Biochemist: What is the starting design, and how does it sit on its target?

Structural biologist: It is a 64-residue minibinder with three helices, set against bacterial biotin carboxyl carrier protein of acetyl-CoA carboxylase. The structures and binding effects are all computed predictions, with no experimental measurements behind them.

Biochemist: The target sequence is MTSAPTEAPAQAARATTQPTSETSSGADEAGIAYVKSPMVGTFYRSPSPENPSFVDVNAKVEEKTVVCIIEAMKIMNEIQAETKGTIVEVLVENGQPVEYGQRLFKVKLT

The binder starts as MMSQEEIIRELRKIFQELLEAIGKSPFRELEERYDELFDQLPEEVQKKLNEEFKKELQEFLRKG

Predicted structure:
Amino acid sequence: MTSAPTEAPAQAARATTQPTSETSSGADEAGIAYVKSPMVGTFYRSPSPENPSFVDVNAKVEEKTVVCIIEAMKIMNEIQAETKGTIVEVLVENGQPVEYGQRLFKVKLT
Amino acid sequence: MMSQEEIIRELRKIFQELLEAIGKSPFRELEERYDELFDQLPEEVQKKLNEEFKKELQEFLRKG
Repeated sequence: MTSAPTEAPAQAARATTQPTSETSSGADEAGIAYVKSPMVGTFYRSPSPENPSFVDVNAKVEEKTVVCIIEAMKIMNEIQAETKGTIVEVLVENGQPVEYGQRLFKVKLT
Repeated sequence: MMSQEEIIRELRKIFQELLEAIGKSPFRELEERYDELFDQLPEEVQKKLNEEFKKELQEFLRKG
């Protein structure tokens, strides 16, 4: 009777060869929309430095969700997402100037 | 020296020019002049003008 419980089995418990390849393309894809600036101004992510940002990456938004402010002519204009989805990317840094029609947020539609 | 009324009149004029220029050419000098005049007004007047100008801006962007 030959029972040779043999060698340590190959440790396949560490199958860590998961390629974490992300599709970070800037091209428009189905299910993607952009929030755009309606005017020239300065981009702000919060109503004041003491407040948290309106939204961050992975935030869920709805049509009337305020996502940022564009300041021009001493006027703070709250910008709504106007779509339902999840923020995938913030395309402008806080305090940066933006132009009419400039993309501000990339949104994955739901 | 400009009176408060003259400052307000000039601000309305500059504001209309800036509205019409949205999406066209940069108006840094005109924006700077706007800021200089606006900052000369008392805070109460600034708030009233801002409310008025905000309504005009929102209506302009909606494209009546």

Which residues meet?

Structural biologist: The binder gathers around the target's Met73, Lys74 and Ile75. Binder residues Phe15, Leu18, Tyr34 and Leu57 surround Met73, while Asp35, Phe38, Asp39 and Asn50 meet Lys74. Further out, the binder's Ile22 rests on target Met39 and Tyr100, and its Leu61 on target Pro38. Each step changes binder residues only and is compared with the baseline, the best design so far.

Biochemist: The first step puts tryptophan in place of Tyr34 and glutamine in place of Gly64. Tyr34, in the second helix, lies against target Met73 and hydrogen-bonds to its backbone; Gly64 has no lasting contact. What happens?

Structural biologist: Predicted binding is greatly reduced, and no reliable pose emerges. Tryptophan is bulkier and lacks tyrosine's hydroxyl, which could cost that bond, though the two changes aren't separated.

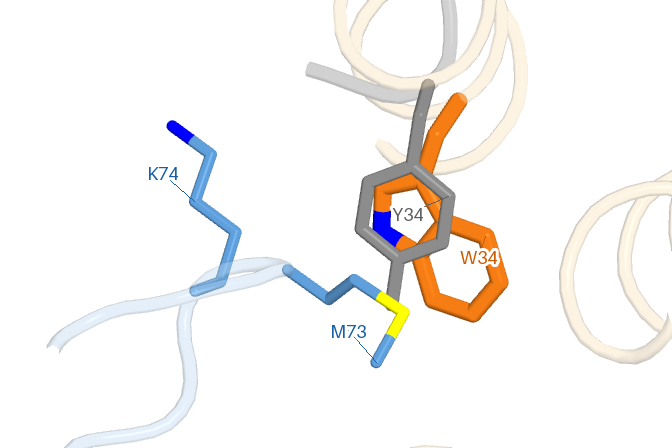
Tryptophan in place of Tyr34 near target Met73 and Lys74, with the old side chain gray, the new one orange and target residues blue. Throughout, dashed lines are the polar contacts of just the one model drawn; the text follows the consensus of the predictions, so the two can differ.

Biochemist: What about arginine in place of Lys63, with glutamine in place of Gly64? Neither C-terminal residue holds on to the target.

Structural biologist: Predicted affinity rises, and this becomes the baseline. The new residues make no steady contact either, so the cause is unclear, although the binder's Phe27 now reaches target Met73. Glutamine looks tolerable here, which points to tryptophan in the previous step.

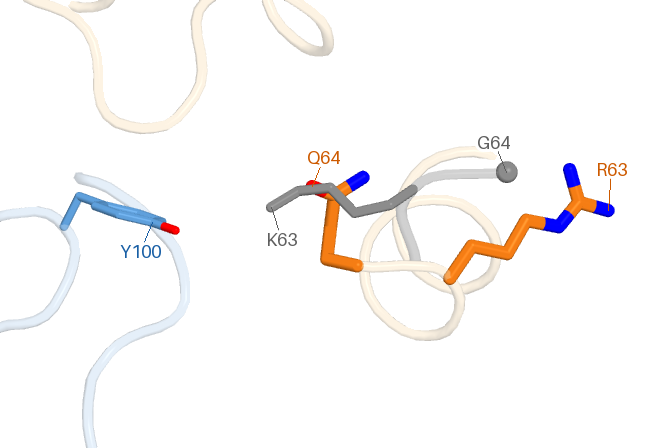
Arginine in place of Lys63 and glutamine in place of Gly64, with target Tyr100.

Biochemist: Next come phenylalanine in place of Arg28 and methionine in place of Leu57. In this baseline Arg28, in the second helix, touches target Val40 and forms a salt bridge with Glu99. Leu57, in the third, sits among target Met39, Met73, Ile75 and Asn77.

Structural biologist: The predicted effect is strongly negative, with no trustworthy placement. Phenylalanine cannot form the salt bridge, and flexible methionine may fill the hollow less snugly than branched leucine. Either could matter.

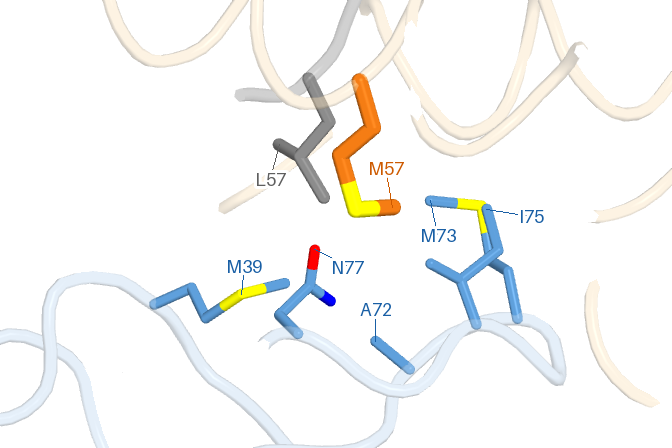
Methionine in place of Leu57, with target Met39, Met73, Ile75 and Asn77.

Biochemist: And phenylalanine in place of Arg28 alongside asparagine in place of Asp35, which lies against target Lys74?

Structural biologist: Predicted affinity falls. Phe28 still touches Val40 and Asn35 still touches Lys74, but the bridge to Glu99 is gone. Losing it may be costly in this baseline, though Asp35's charge disappears too.

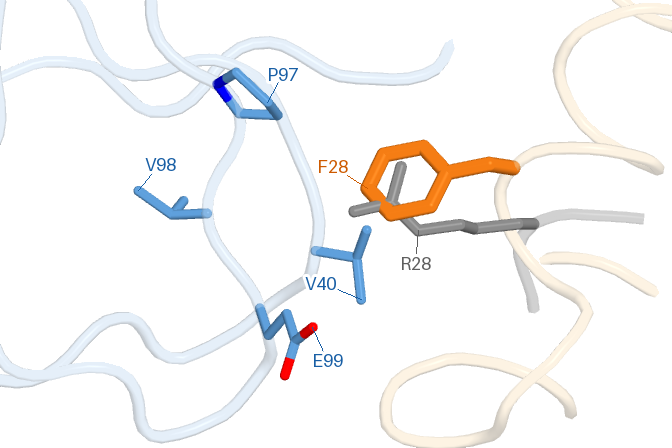
Phenylalanine in place of Arg28, with target Val40 and Glu99.

Biochemist: Take leucine in place of Phe27 and phenylalanine in place of Asn50. Phe27, in a loop, touches target Val40 and Met73. Asn50, in the third helix, rests on target Lys74 and hydrogen-bonds to its backbone.

Structural biologist: The pair is predicted to destabilize the complex severely, leaving the pose uncertain. A phenyl ring cannot supply asparagine's hydrogen bond, which is a plausible cause.

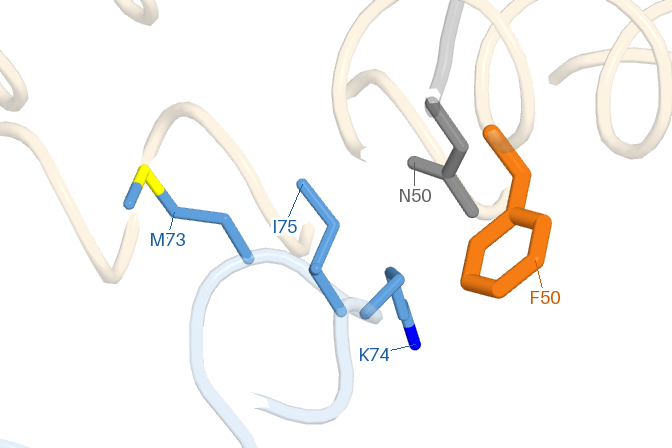
Phenylalanine in place of Asn50, with target Met73, Lys74 and Ile75.

Biochemist: How about aspartate in place of Phe15 and tryptophan in place of Lys54? Phe15, in the first helix, covers target Met73 and Ile75; Lys54 also leans on Ile75.

Structural biologist: Predicted affinity drops steeply, and the binder finds no convincing position. Burying a charge against hydrophobic side chains is usually costly, and tryptophan may add crowding.

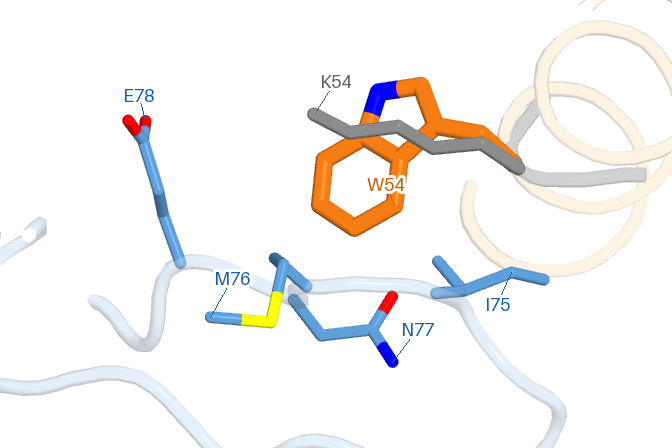
Tryptophan in place of Lys54, laid onto the earlier design's pose, with target Ile75, Met76 and Asn77.

Biochemist: Suppose histidine goes in place of Phe27, beside target Val40 and Met73, and aspartate in place of Asn50, the partner of the Lys74 backbone.

Structural biologist: Predicted binding is much reduced, without a dependable pose. Aspartate has asparagine's shape but cannot donate a hydrogen bond, which may be what this backbone needs. The more polar histidine could also contribute.

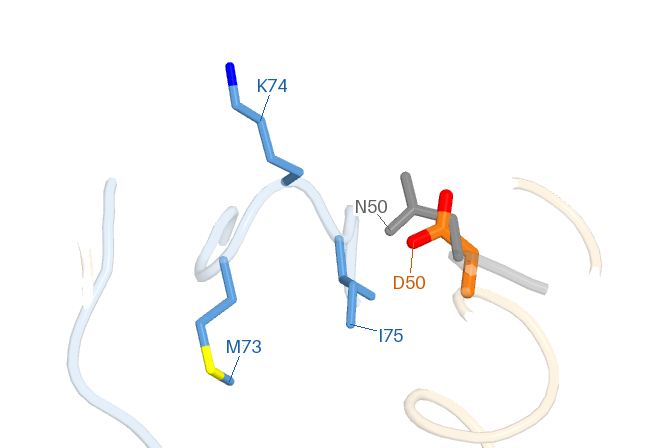
Aspartate in place of Asn50, with target Met73, Lys74 and Ile75.

Biochemist: Now alanine in place of Leu18, which touches target Met73, and phenylalanine in place of Leu57, from the hollow between Met39 and Ile75.

Structural biologist: The predicted effect is negative. Ala18 still reaches Met73, but Phe57 keeps only Met39 and Asn77. The binder also loses Arg28's salt bridge and Tyr34's backbone bond, suggesting that the reshaped packing shifts the whole interface.

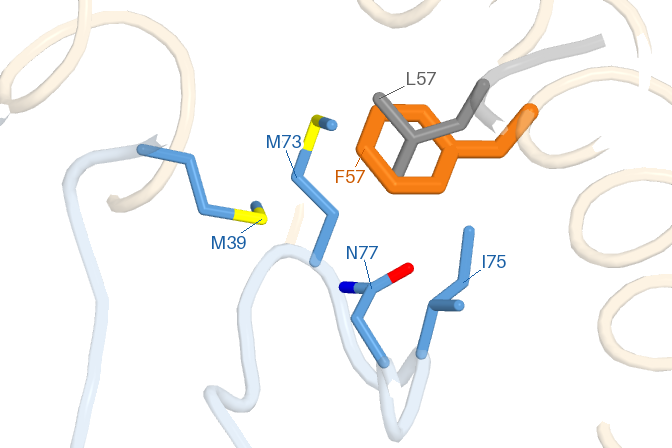
Phenylalanine in place of Leu57, with target Met39, Met73, Ile75 and Asn77.

Biochemist: What of phenylalanine in place of Asn50 with methionine in place of Leu57? These hold the target's Lys74 backbone and its hydrophobic hollow, respectively.

Structural biologist: Predicted affinity decreases sharply, and no clear pose forms. Both anchors on the third helix are altered, so neither can be singled out.

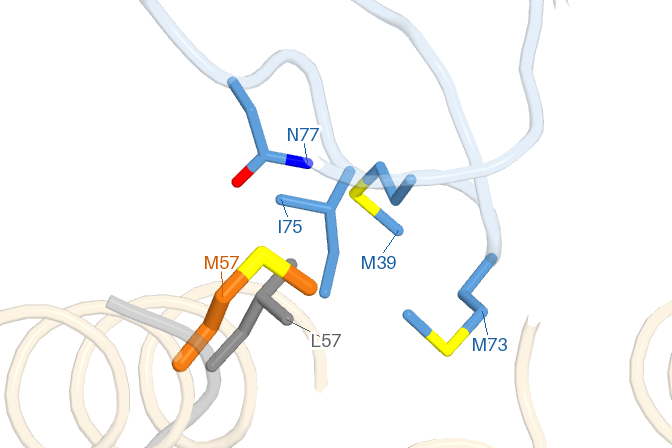
Methionine in place of Leu57, laid onto the earlier design's pose, with target Met39, Met73, Ile75 and Asn77.

Biochemist: Consider leucine in place of Phe15, over target Met73 and Ile75, and alanine in place of Gly23, a loop residue that grazes target Tyr100.

Structural biologist: Predicted binding is heavily reduced, with the placement unresolved. Leucine, like aspartate, may leave the ring's space unfilled, or the loop may need glycine's flexibility.

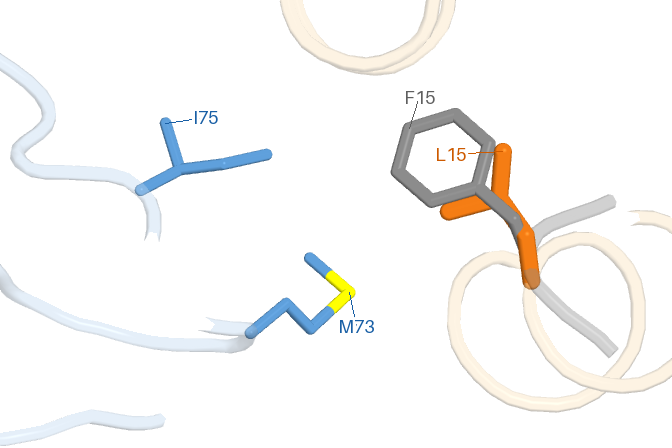
Leucine in place of Phe15, with target Met73 and Ile75.

Biochemist: Then methionine in place of Tyr34 and aspartate in place of Asn50? The originals hydrogen-bond to the target backbone at Met73 and Lys74.

Structural biologist: A large fall in affinity is predicted, and no credible pose remains. Neither replacement side chain can donate a hydrogen bond, so both links are probably lost.

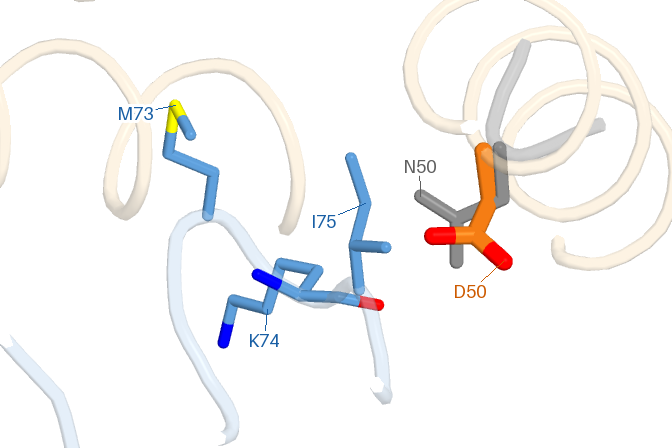
Aspartate in place of Asn50, laid onto the earlier design's pose, with target Met73, Lys74 and Ile75.

Biochemist: What about asparagine in place of Asp35, against target Lys74, and arginine in place of Lys47, which has no steady target contact?

Structural biologist: Predicted binding is improved, and both changes enter the baseline. Asn35 stays against Lys74, and Arg47 makes no lasting contact, so the contacts don't explain the gain. A charge at position 35 seems dispensable, perhaps because the binder's Asp39 already pairs with that lysine.

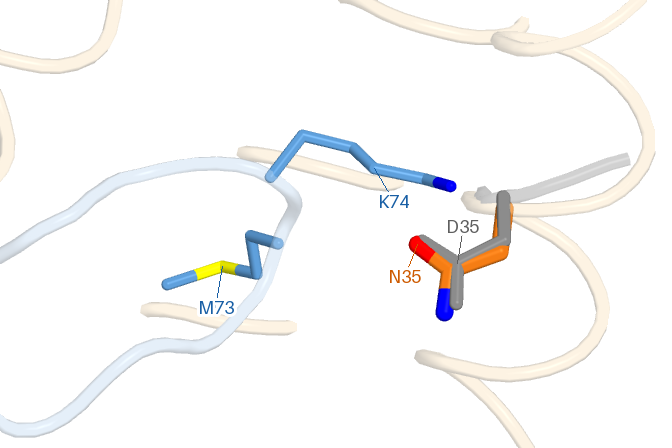
Asparagine in place of Asp35, with target Met73 and Lys74.

Biochemist: Next, leucine in place of Phe27 and phenylalanine in place of Arg28. Phe27 touches target Val40 and Met73, while Arg28 has no steady contact in this baseline.

Structural biologist: Predicted affinity increases, and the pair is carried forward. Leu27 leaves the interface, Phe28 settles on Val40, and the binder's Glu31 loses its contact with target Ala72. The ring at 28 may take over covering the hydrophobic valine. Unlike before, it has no salt bridge to sacrifice, which could explain the different result.

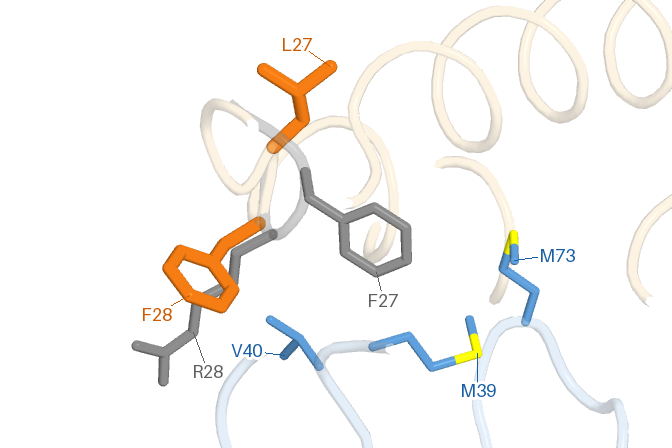
Leucine in place of Phe27 and phenylalanine in place of Arg28, with target Met39, Val40 and Met73.

Biochemist: How does this baseline take tryptophan in place of Tyr34 and methionine in place of Leu57? Both originals touch target Met73, the tyrosine also bonding to its backbone.

Structural biologist: The predicted effect is strongly negative, and the pose is unreliable. The packing around Met73 is probably disturbed from both positions.

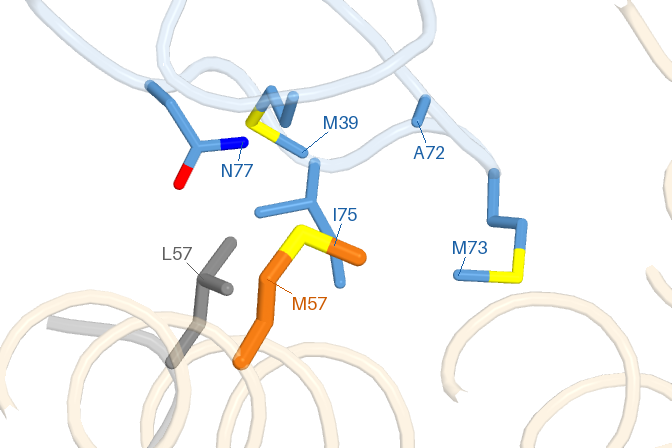
Methionine in place of Leu57, with target Met39, Ala72, Met73, Ile75 and Asn77.

Biochemist: And methionine in place of both Asn50, bonded to the target's Lys74 backbone, and Leu57, among Met39, Met73, Ile75 and Asn77?

Structural biologist: Predicted affinity falls a long way. Met50 touches Lys74 and Ile75 but makes no hydrogen bond. Met57 keeps only Ile75 and Asn77, and the binder's Ile22 leaves target Tyr100. Extra hydrophobic contact apparently cannot cover those losses.

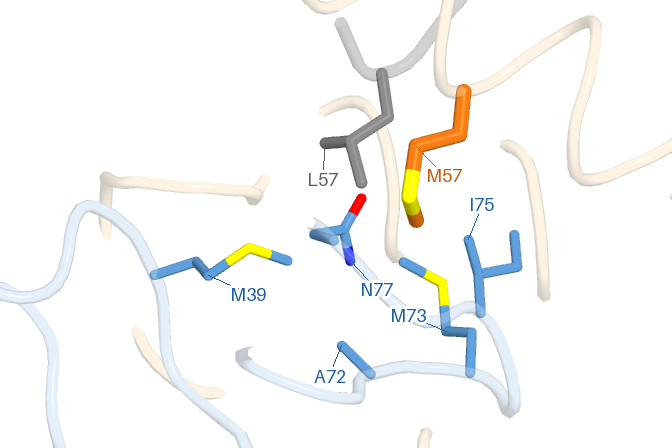
Methionine in place of Leu57, with target Met39, Met73, Ile75 and Asn77.

Biochemist: Take aspartate in place of Glu20, a first-helix residue without steady target contact, and methionine in place of Leu57 in that same hollow.

Structural biologist: Predicted binding is greatly reduced. Met57 keeps all of leucine's partners and Asp20 gains none, so the contacts offer no explanation. Leucine's exact shape may matter, though aspartate also suits a helix less well than glutamate.

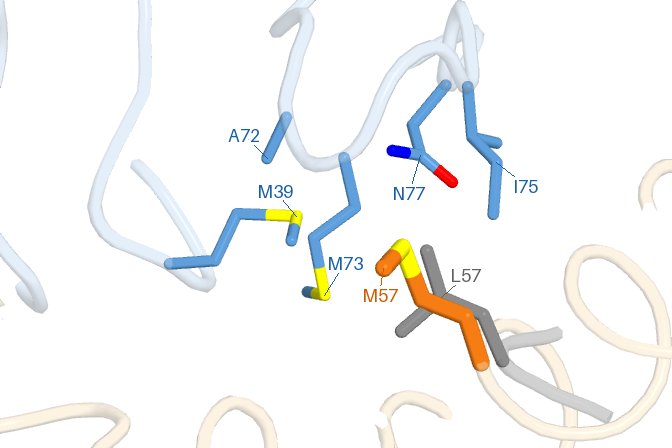
Methionine in place of Leu57, with target Met39, Ala72, Met73, Ile75 and Asn77.

Biochemist: What about phenylalanine in place of Leu27, currently off the interface, with tryptophan in place of Tyr34, the partner of the target's Met73 backbone?

Structural biologist: This is predicted to destabilize the complex greatly, and no firm pose appears. Earlier baselines accommodated Phe27, so tryptophan is the likelier cause.

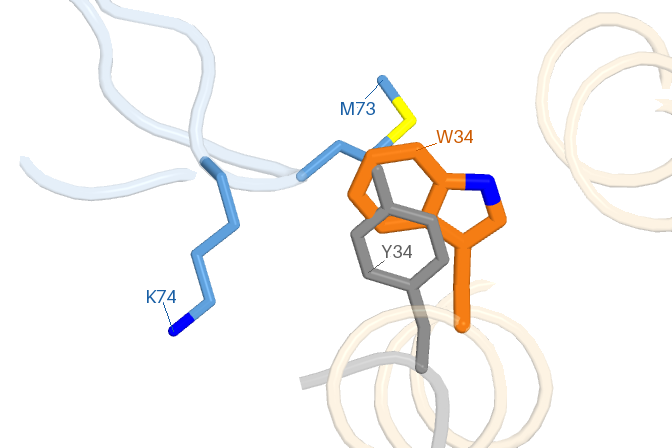
Tryptophan in place of Tyr34, with target Met73 and Lys74.

Biochemist: And alanine in place of Leu18 with tryptophan in place of Tyr34, both of which flank target Met73?

Structural biologist: Predicted affinity decreases steeply, again without a reliable pose. Shrinking a nearby side chain does not appear to compensate for replacing the tyrosine.

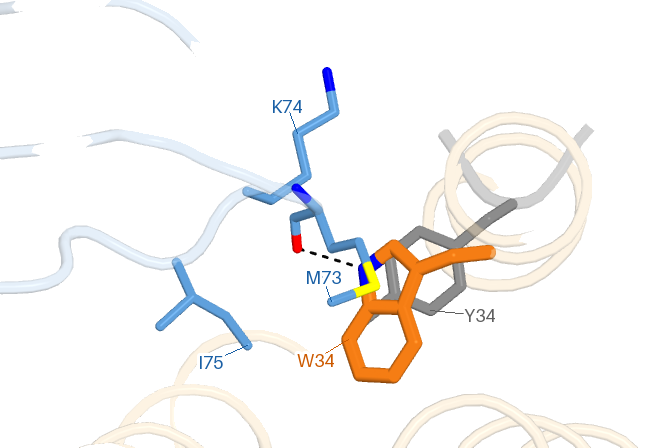
Tryptophan in place of Tyr34, with target Met73, Lys74 and Ile75.

Biochemist: Which design comes out best overall?

Structural biologist: The one carrying Leu27, Phe28, Asn35, Arg47, Arg63 and Gln64. Its predicted binding is greatly improved over the start, and its modelled interface is confident. Its sequence is MMSQEEIIRELRKIFQELLEAIGKSPLFELEERYNELFDQLPEEVQRKLNEEFKKELQEFLRRQ

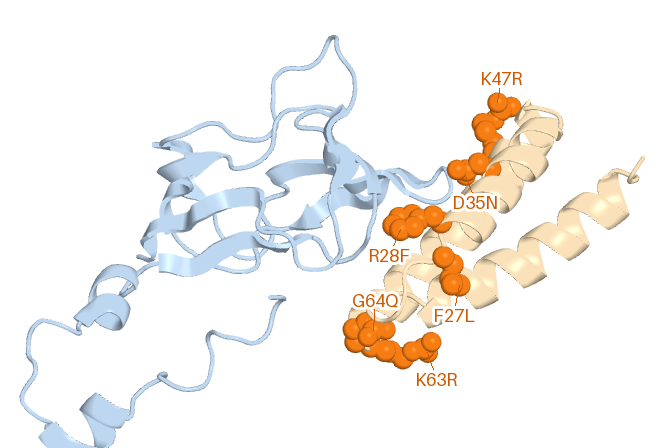
The final complex, with the target pale blue, the binder pale orange and side chains that differ from the start as orange spheres.

Biochemist: So what does this target want from a binder?

Structural biologist: The predictions favor a close hydrophobic fit around the target's Met73 and Ile75, from an aromatic ring at binder position 15 and leucines at 18 and 57. They also favor hydrogen bonds to the target's exposed backbone: Tyr34 to Met73 and Asn50 to Lys74, joined in the final model by Glu31 to Met73 and Lys54 to Met76.

Target Lys74 is met by the binder's acidic Asp39, with Phe38 and a neutral Asn35 alongside. At the rim, hydrophobic side chains suit the target: Phe28 on Val40, Ile22 on Met39 and Tyr100, and Leu61 on Pro38.

The changes came in pairs, so individual effects remain inferred. Still, every design replacing Phe15, Leu18, Tyr34, Asn50 or Leu57 has lower predicted affinity. The predictions favor keeping those residues, and avoiding buried charge, lost backbone hydrogen bonds and even similar-looking hydrophobic substitutes at the centre of the interface.